A tryptophan sits just ahead of the two active-site cysteines of thioredoxin from Buchnera aphidicola, offering a broad aromatic ring to a binding partner. This protein was the target for a series of antibody Fv variants. All structures and binding outcomes described here were computed, and none was measured.

Target sequence: MKKNFKNLTDENFKKYILNSKKNYILVDFWASWCAPCQALSLVLEDIYNEYKKKLKIVKVDIEKNSKTVLKYSIQSIPTLILFKNNKILDKNVGSSTKEKLKLFLNQHIK

Starting design: VH: QVQLVQSGAEVKKPGASVKVSCKAFGYTFTDHYMHWVRQAPGQGLEWVGWIAPEDGVTNYAQKFQGRVTMTRDTSISTAYMELSRLRSDDTAVYYCARLSRTYHAFDIWGQGTMVTVSS VL: DIQMTQSPSSVSASVGDRVTIACRASESEYSQRNWYQQRPGKAPQLLIYAASSLASGVPSRFSGSGSGTDFTLTINSLQPEDFATYYCQQAGVFTFTFGGGTKLEIK

Predicted starting complex, target first:
């Protein structure tokens, strides 16, 4: 089953983060040419239902959103940034297994 | 039919500026980042920076920060690179190159523009 | 700031030889690994992207391999038109770095 996570843009990114005060937001920075990004996306789809009551997962295509990518200094992909209350809680650079991703999320999401 | 055509050779004195143009043909100019790469005589390739043609956002190699300005005019599908306070070691061929969104590689290169900086 | 170390800096070979050119990145984080060919007096041309994928029109005697920090370009059965300079590249999110180049000369 494929999940269609929302792609944010330079135009709506800040507003989305600000307006989502009650949820944790996991932002997946990706590109279509990035094979590890596609692998991570499958892991995110696999775990999403366990977290969906408290977590929103969104994506940013680094090929189309240079302002957002520069603002958060994204040097490599895939990169995950976890937000809550308009603040960065944690960051994960590189690919991740299902188990490592759950540990990463469970450190923050209660 | 996809090609990049650059402006002609320039001879400049130290301290001057040069502005090189790169006109795109055969593809949607705003769909691909434009990069600039230079090559001093007998030397290797050196990345200078890029511009996103749709919104004009730029990123420059640290070596060139403060001296290079990249711009574009989307109405004529043309990118520009201006290098100021020229020195003799800026003598090089300057290439524009399209970043393929699909391949994440420079799939189309301009013919190069020789910039000579001498007294 | 990823450094790309390319070796050898030059190689002499004959038509029909097999040549291997190496490239090493200073960091292991994912970025695209590309190769370019530059004939004398000409602009570079894309040869290989994504470490091992041939660009359009590139003969099958060219191949690329590797992952992480180490990757190679191999030319099987050199042809006269293959005598050129070859550059590896890392293409990251925002920064792009070329290796120093390998000049392939006729023996």
């Amino acid at each position: 089953m494929k999940k269609n996570f929302k792609n944010l843009t330079d135009e709506n990114f800040k507003k989305y983060i600000l307006n989502s005060k009650k949820n944790y937001i996991l932002v997946d920075f990706w590109a279509s040419w990035c094979a590890p990004c596609q692998a991570l996306s499958l892991v995110l789809e696999d775990i999403y239902n366990e977290y969906k009551k408290k977590l929103k997962i969104v994506k940013v295509d680094i090929e189309k959103n240079s302002k957002t990518v520069l603002k958060y200094s994204i040097q490599s992909i895939p990169t995950l940034i976890l937000f809550k209350n308009n603040k960065i809680l944690d960051k994960n650079v590189g690919s991740s297994t299902k188990e490592k991703l759950k540990l990463f999320l469970n450190q923050h999401i209660k | 039919q996809v090609q990049l055509v650059q402006s002609g050779a320039e001879v400049k004195k130290p301290g001057a500026s040069v502005k090189v143009s790169c006109k795109a043909f055969g593809y949607t100019f705003t769909d691909h980042y434009m990069h600039w790469v230079r090559q001093a005589p007998g030397q290797g390739l050196e990345w200078v920076g890029w511009i996103a043609p749709e919104d004009g956002v730029t990123n420059y190699a640290q070596k060139f920060q403060g001296r290079v300005t990249m711009t574009r005019d989307t109405s004529i599908s043309t990118a520009y690179m201006e290098l100021s306070r020229l020195r003799s070691d800026d003598t090089a061929v300057y290439y524009c190159a399209r970043l393929s969104r699909t391949y994440h590689a420079f799939d189309i290169w301009g013919q190069g523009t020789m910039v000579t900086v001498s007294s | 700031d990823i450094q790309m170390t390319q070796s050898p800096s030059s190689v002499s070979a004959s038509v029909g030889d097999r040549v291997t050119i190496a490239c090493r990145a200073s960091e292991s984080e994912y970025s695209q690994r590309n190769w370019y060919q530059q004939r004398p007096g000409k602009a570079p041309q894309l040869l290989i992207y994504a470490a091992s994928s041939l660009a359009s029109g590139v003969p099958s005697r060219f191949s690329g391999s590797g992952s992480g920090t180490d990757f190679t370009l191999t030319i099987n059965s050199l042809q006269p038109e293959d005598f050129a300079t070859y550059y590896c590249q890392q293409a990251g999110v925002f920064t792009f770095t070329f290796g120093g180049g390998t000049k392939l000369e006729i023996k």

Residues are numbered sequentially along each chain, not by an antibody convention. At the start, light-chain CDR-L1 and heavy-chain CDR-H3 met that tryptophan, target W33. CDR-L3 reached target I62, V69, L70 and the Q75–I77 loop, while CDR-H2 lay against the target helix at S66 and K67.

## Candidate 1: light-chain 29 and 93

Light-chain E29L+V93I was predicted to be neutral and was not kept. Position 29 lost its hydrogen bond to target S76, while isoleucine retained valine's contacts with target I62 and Q75–I77 and added I74. The loss and gain may have cancelled, or neither may have mattered much.

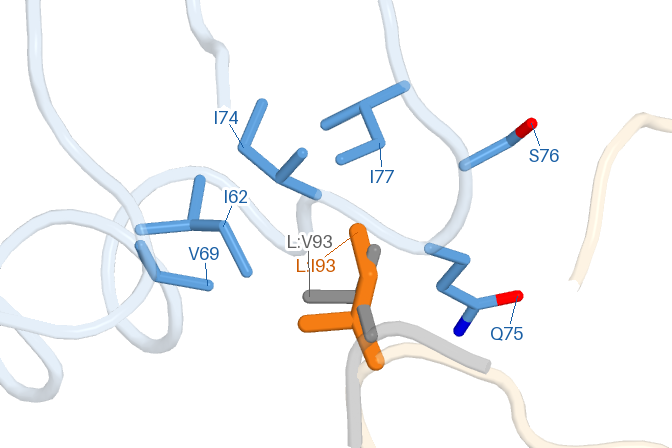
Light-chain V93I near target I62 and I74–I77, with the old side chain gray, the new one orange and target residues blue. Dashes in these pictures mark polar contacts in a single prediction; a bond that most other predictions lack is treated as absent in the text.

## Candidate 2: light-chain 93

Light-chain V93Y ranked worse than the starting design. Valine had nestled against target I62 and Q75–I77, but the tyrosine variant could not be placed reliably. A site that accommodated valine and isoleucine may have lacked room for an aromatic ring.

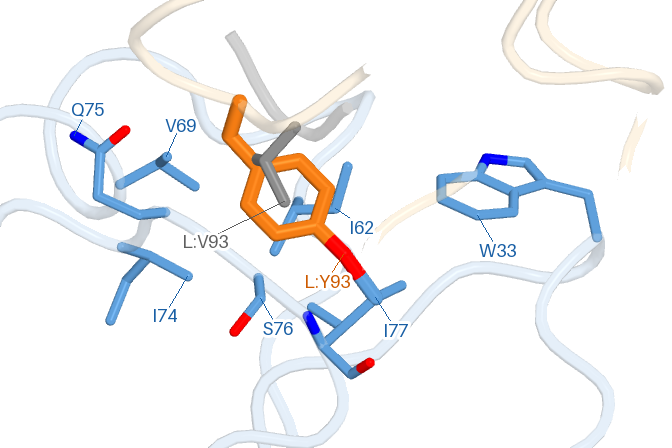
Light-chain V93Y beside target W33, I62 and I74–I77.

## Candidate 3: heavy-chain 102 and 104

Heavy-chain T102M+H104Y scored below the start. In CDR-H3, T102 had only grazed target W33, whereas H104 had rested against it and hydrogen-bonded to both W33 and E63. The new arrangement was uncertain, so disruption of those bonds was only a plausible explanation.

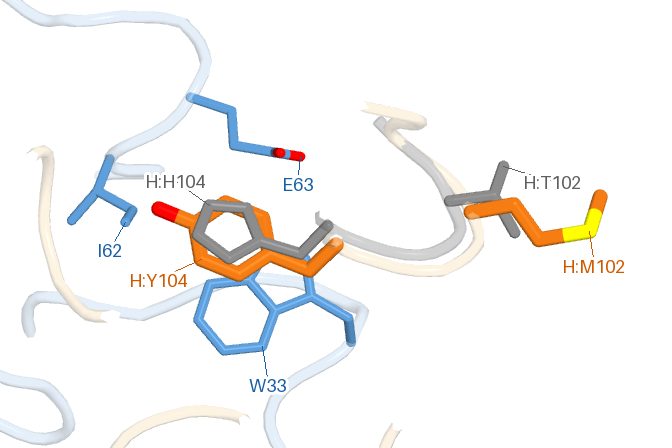
Heavy-chain T102M+H104Y with target W33, I62 and E63.

## Candidate 4: heavy-chain 104, light-chain 93

Heavy-chain H104I + light-chain V93Y was predicted to bind worse. No dependable structure emerged, but an isoleucine side chain cannot reproduce histidine's hydrogen bonds to target W33 and E63. Because V93Y was already unfavorable alone, the effect of H104I remained unresolved.

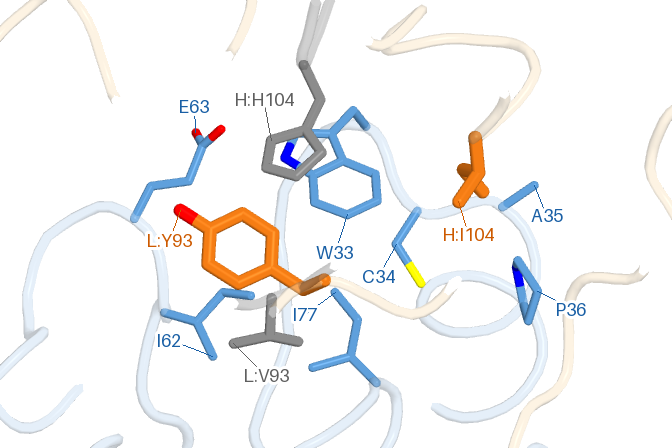
Heavy-chain H104I and light-chain V93Y around target W33, I62, E63 and I77.

## Candidate 5: light-chain 30

Light-chain Y30D was predicted to be deleterious. This CDR-L1 tyrosine had covered target W33, C34 and P36, and the aspartate's placement was unclear. A short, charged side chain probably suited that largely nonpolar patch poorly.

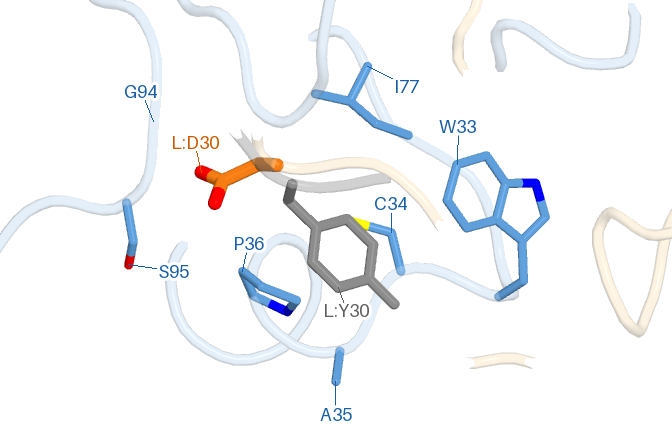
Light-chain Y30D next to target W33, C34 and P36.

## Candidate 6: heavy-chain 33, light-chain 29

Heavy-chain Y33F + light-chain E29V ranked better and became the best design so far. In CDR-H1, tyrosine had lightly touched target I62, E63 and S66, and phenylalanine still brushed the latter two. Light-chain V29 traded a hydrogen bond to target S76 for a faint contact. These contacts did not explain the gain, and neither change could be credited alone.

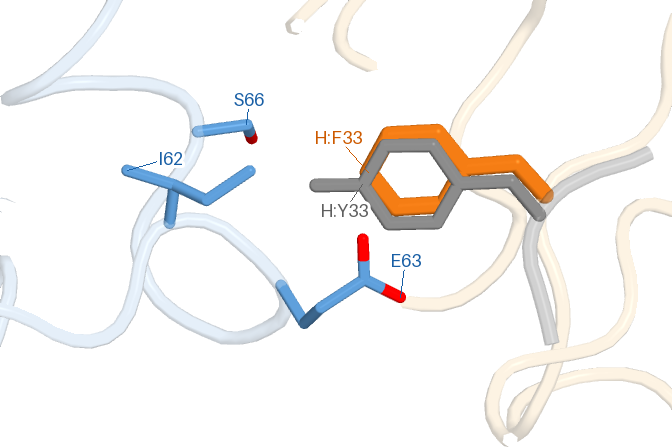
Heavy-chain Y33F facing target I62, E63 and S66.

## Candidate 7: heavy-chain 59, light-chain 30

Heavy-chain N59M + light-chain Y30N scored below the best design so far. Heavy-chain position 59 skimmed target L70 before and after. Light-chain N30, however, gave up target W33, C34 and P36 for glancing contacts with I77, P78, G94 and S95. Leaving that patch with no firm contact in exchange was the likelier cost.

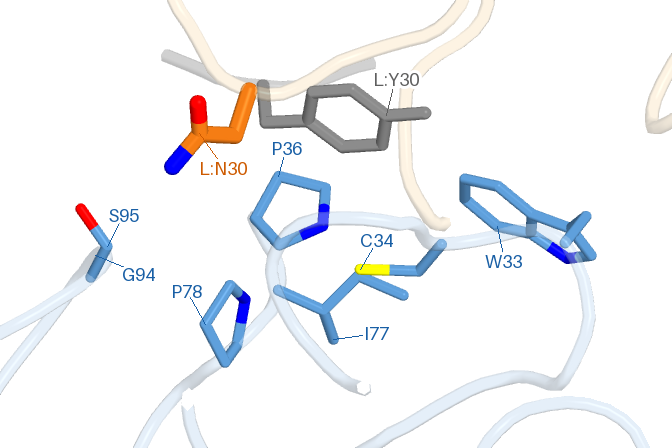
Light-chain Y30N among target W33, P36, I77 and G94.

## Candidate 8: light-chain 30

With light-chain Y30F, the ranking was essentially unchanged, and tyrosine stayed. Phenylalanine covered the same target residues, W33, C34 and P36. This comparison isolated the hydroxyl group and suggested that it contributed little here.

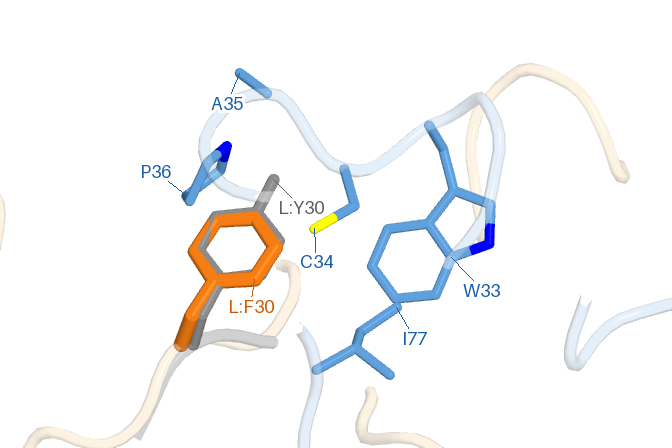
Light-chain Y30F alongside target W33, C34 and P36.

## Candidate 9: heavy-chain 50 and 101

Heavy-chain W50M+R101Y was predicted to bind far worse. In the best design so far, W50 had only marginal contact with target S66 and L70, as did R101 with target W33, E63 and K64. The variant had no trustworthy bound structure, and such light contacts left the size of the drop unexplained.

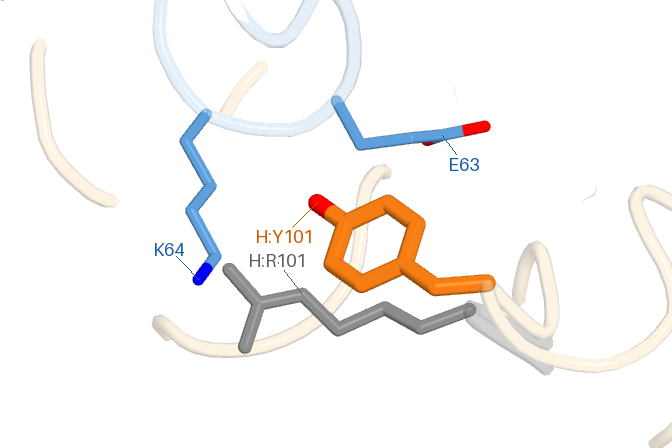
Heavy-chain R101Y near target E63 and K64.

## Candidate 10: heavy-chain 57, light-chain 30

Heavy-chain V57Y + light-chain Y30I ranked far worse. V57 had leaned on target K67, and Y30 on target W33, C34 and P36; neither replacement could be positioned with confidence. Crowding at the helix, poorer coverage near the tryptophan, or both could have been responsible.

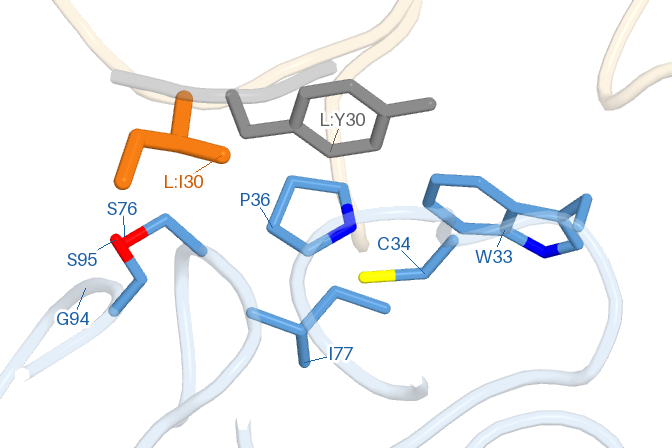
Light-chain Y30I with target W33, C34, P36 and I77.

## Candidate 11: heavy-chain 104, light-chain 94

The pairing of heavy-chain H104F + light-chain F94W was predicted to be strongly deleterious. The resulting geometry was uncertain. Phenylalanine lacks the polar atoms with which H104 had bonded to target E63, and tryptophan may have been too bulky where F94 had met target S66, V69 and L70.

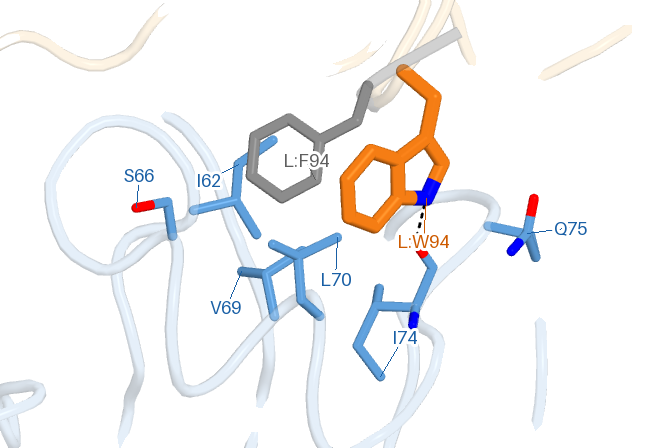
Light-chain F94W beside target S66, V69, L70 and I74.

## Candidate 12: heavy-chain 101, light-chain 32

Heavy-chain R101Y + light-chain Q32W scored far below the best design so far. Q32 had lain against target W33, while R101 had only brushed the target; the new contacts could not be established. Both candidates containing R101Y fell sharply, which cast suspicion on it without isolating it.

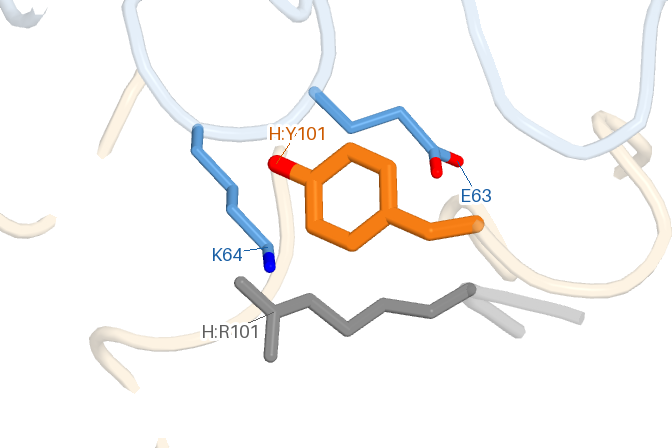
Heavy-chain R101Y opposite target E63 and K64.

## Candidate 13: heavy-chain 33, light-chain 30

Heavy-chain F33R + light-chain Y30L ranked about level with the best design so far and was not adopted. Arginine replaced faint contacts with a hydrogen bond to the backbone of target I62. Leucine left target W33, C34 and P36 and settled against G94. Either new contact may have offset the loss of the tyrosine ring.

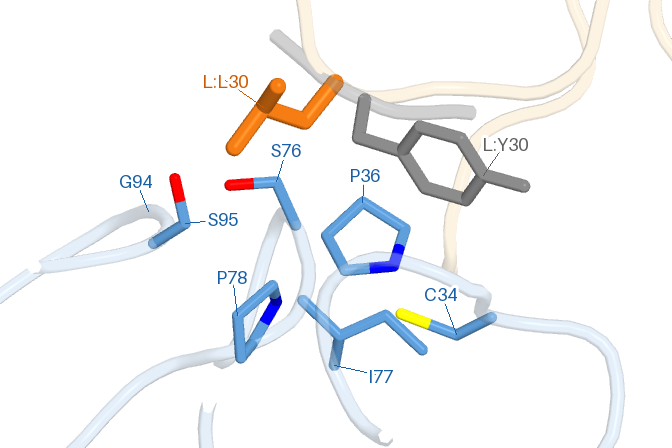
Light-chain Y30L amid target C34, P36, I77 and G94.

## Candidate 14: heavy-chain 101, light-chain 30

Much worse binding was predicted for heavy-chain R101D + light-chain Y30M. The changes reversed a charge near target E63 and K64 and removed the ring covering target W33, C34 and P36. Repulsion from E63 may have contributed, but there was no reliable structure to support that inference.

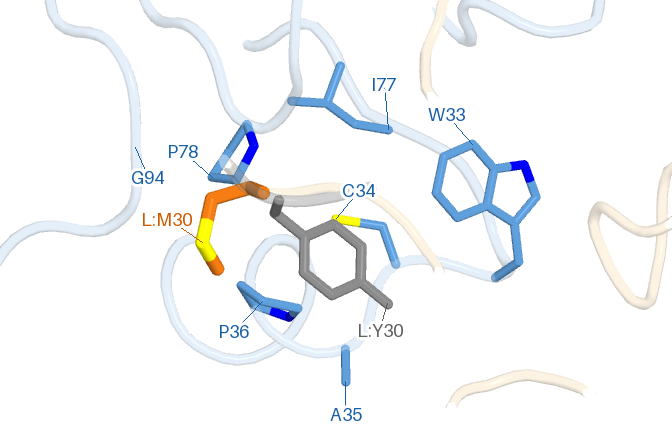
Light-chain Y30M near target W33, C34, P36 and P78.

## Candidate 15: light-chain 94

Light-chain F94L scored far above the best design so far and was carried forward. Phenylalanine had contacted target S66, V69 and L70; leucine kept V69 and L70, released S66 and reached I74. Heavy-chain W50 also closed in on target S66. The smaller, branched side chain probably fitted better between helix and loop, consistent with the poor showing of the candidate carrying tryptophan here.

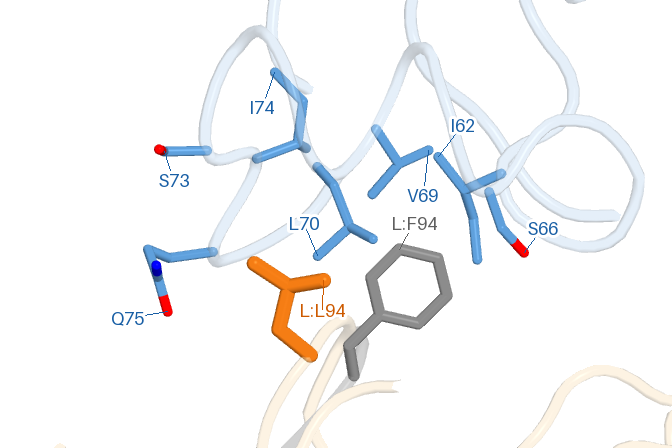
Light-chain F94L with target S66, V69, L70 and I74.

## Candidate 16: heavy-chain 33 and 52

Heavy-chain F33R+A52D was predicted to be beneficial and was kept. Where F33 had rested on target E63, arginine hydrogen-bonded to target S66 and the I62 backbone. A52 had scarcely reached S66, whereas aspartate sat against it and formed a hydrogen bond.

Elsewhere, heavy-chain W50 and V57 gained contact with target L70, heavy-chain R101 no longer lay close to the like-charged target K64, and heavy-chain H104 lost its hydrogen bond to target W33. The polar network around S66 plausibly drove the gain, though the credit belonged to the pair.

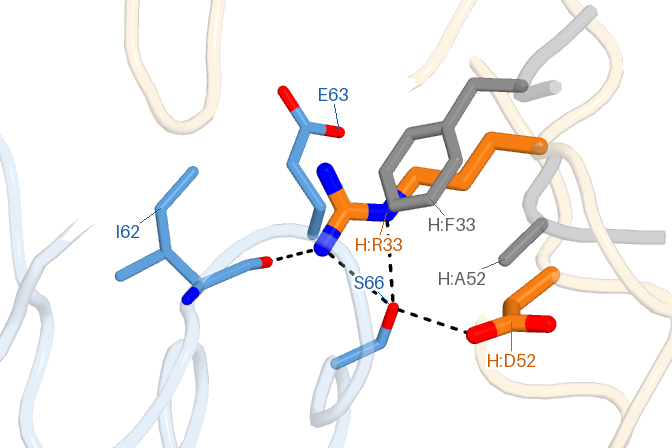
Heavy-chain F33R+A52D around target I62, E63 and S66.

## The resulting design

Candidate 16 was the best overall, ranking far better than the start with a confidently predicted interface. Relative to the start, it carried heavy-chain Y33R+A52D and light-chain E29V+F94L.

Final design: VH: QVQLVQSGAEVKKPGASVKVSCKAFGYTFTDHRMHWVRQAPGQGLEWVGWIDPEDGVTNYAQKFQGRVTMTRDTSISTAYMELSRLRSDDTAVYYCARLSRTYHAFDIWGQGTMVTVSS VL: DIQMTQSPSSVSASVGDRVTIACRASESVYSQRNWYQQRPGKAPQLLIYAASSLASGVPSRFSGSGSGTDFTLTINSLQPEDFATYYCQQAGVLTFTFGGGTKLEIK

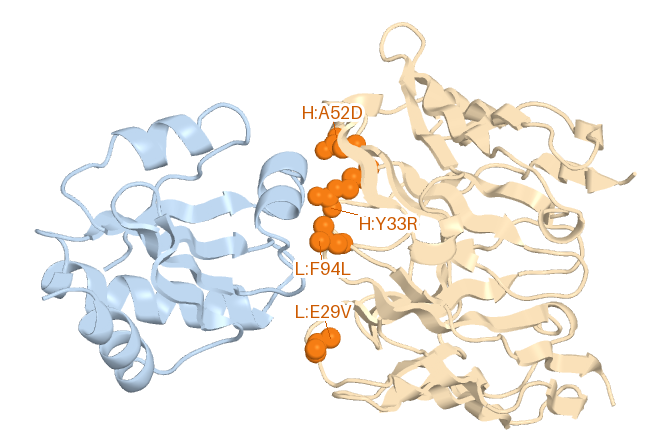
The whole final complex, with the target pale blue, the binder pale orange and side chains that differ from the start as orange spheres.

Around target W33, the predictions favored keeping light-chain Y30 and Q32 and heavy-chain H104, which also hydrogen-bonded to target E63. Phenylalanine served about equally well at light-chain 30, and leucine was tolerated alongside heavy-chain R33. Between the target helix and the I74–I77 loop, they favored modest aliphatic side chains: valine, or perhaps isoleucine, at light-chain 93 and especially leucine at 94. At target S66 and the I62 backbone, they favored the hydrogen-bonding pair of heavy-chain R33 and D52, with heavy-chain W50, V57 and N59 covering the helix at L70.

The clearest choices to avoid were aspartate at light-chain 30 and tyrosine at light-chain 93, each predicted to weaken binding on its own. Candidates that put tryptophan at light-chain 32 or 94, or replaced heavy-chain W50, V57, N59, R101 or H104, also ranked worse, although each carried a second change that may have shared the blame.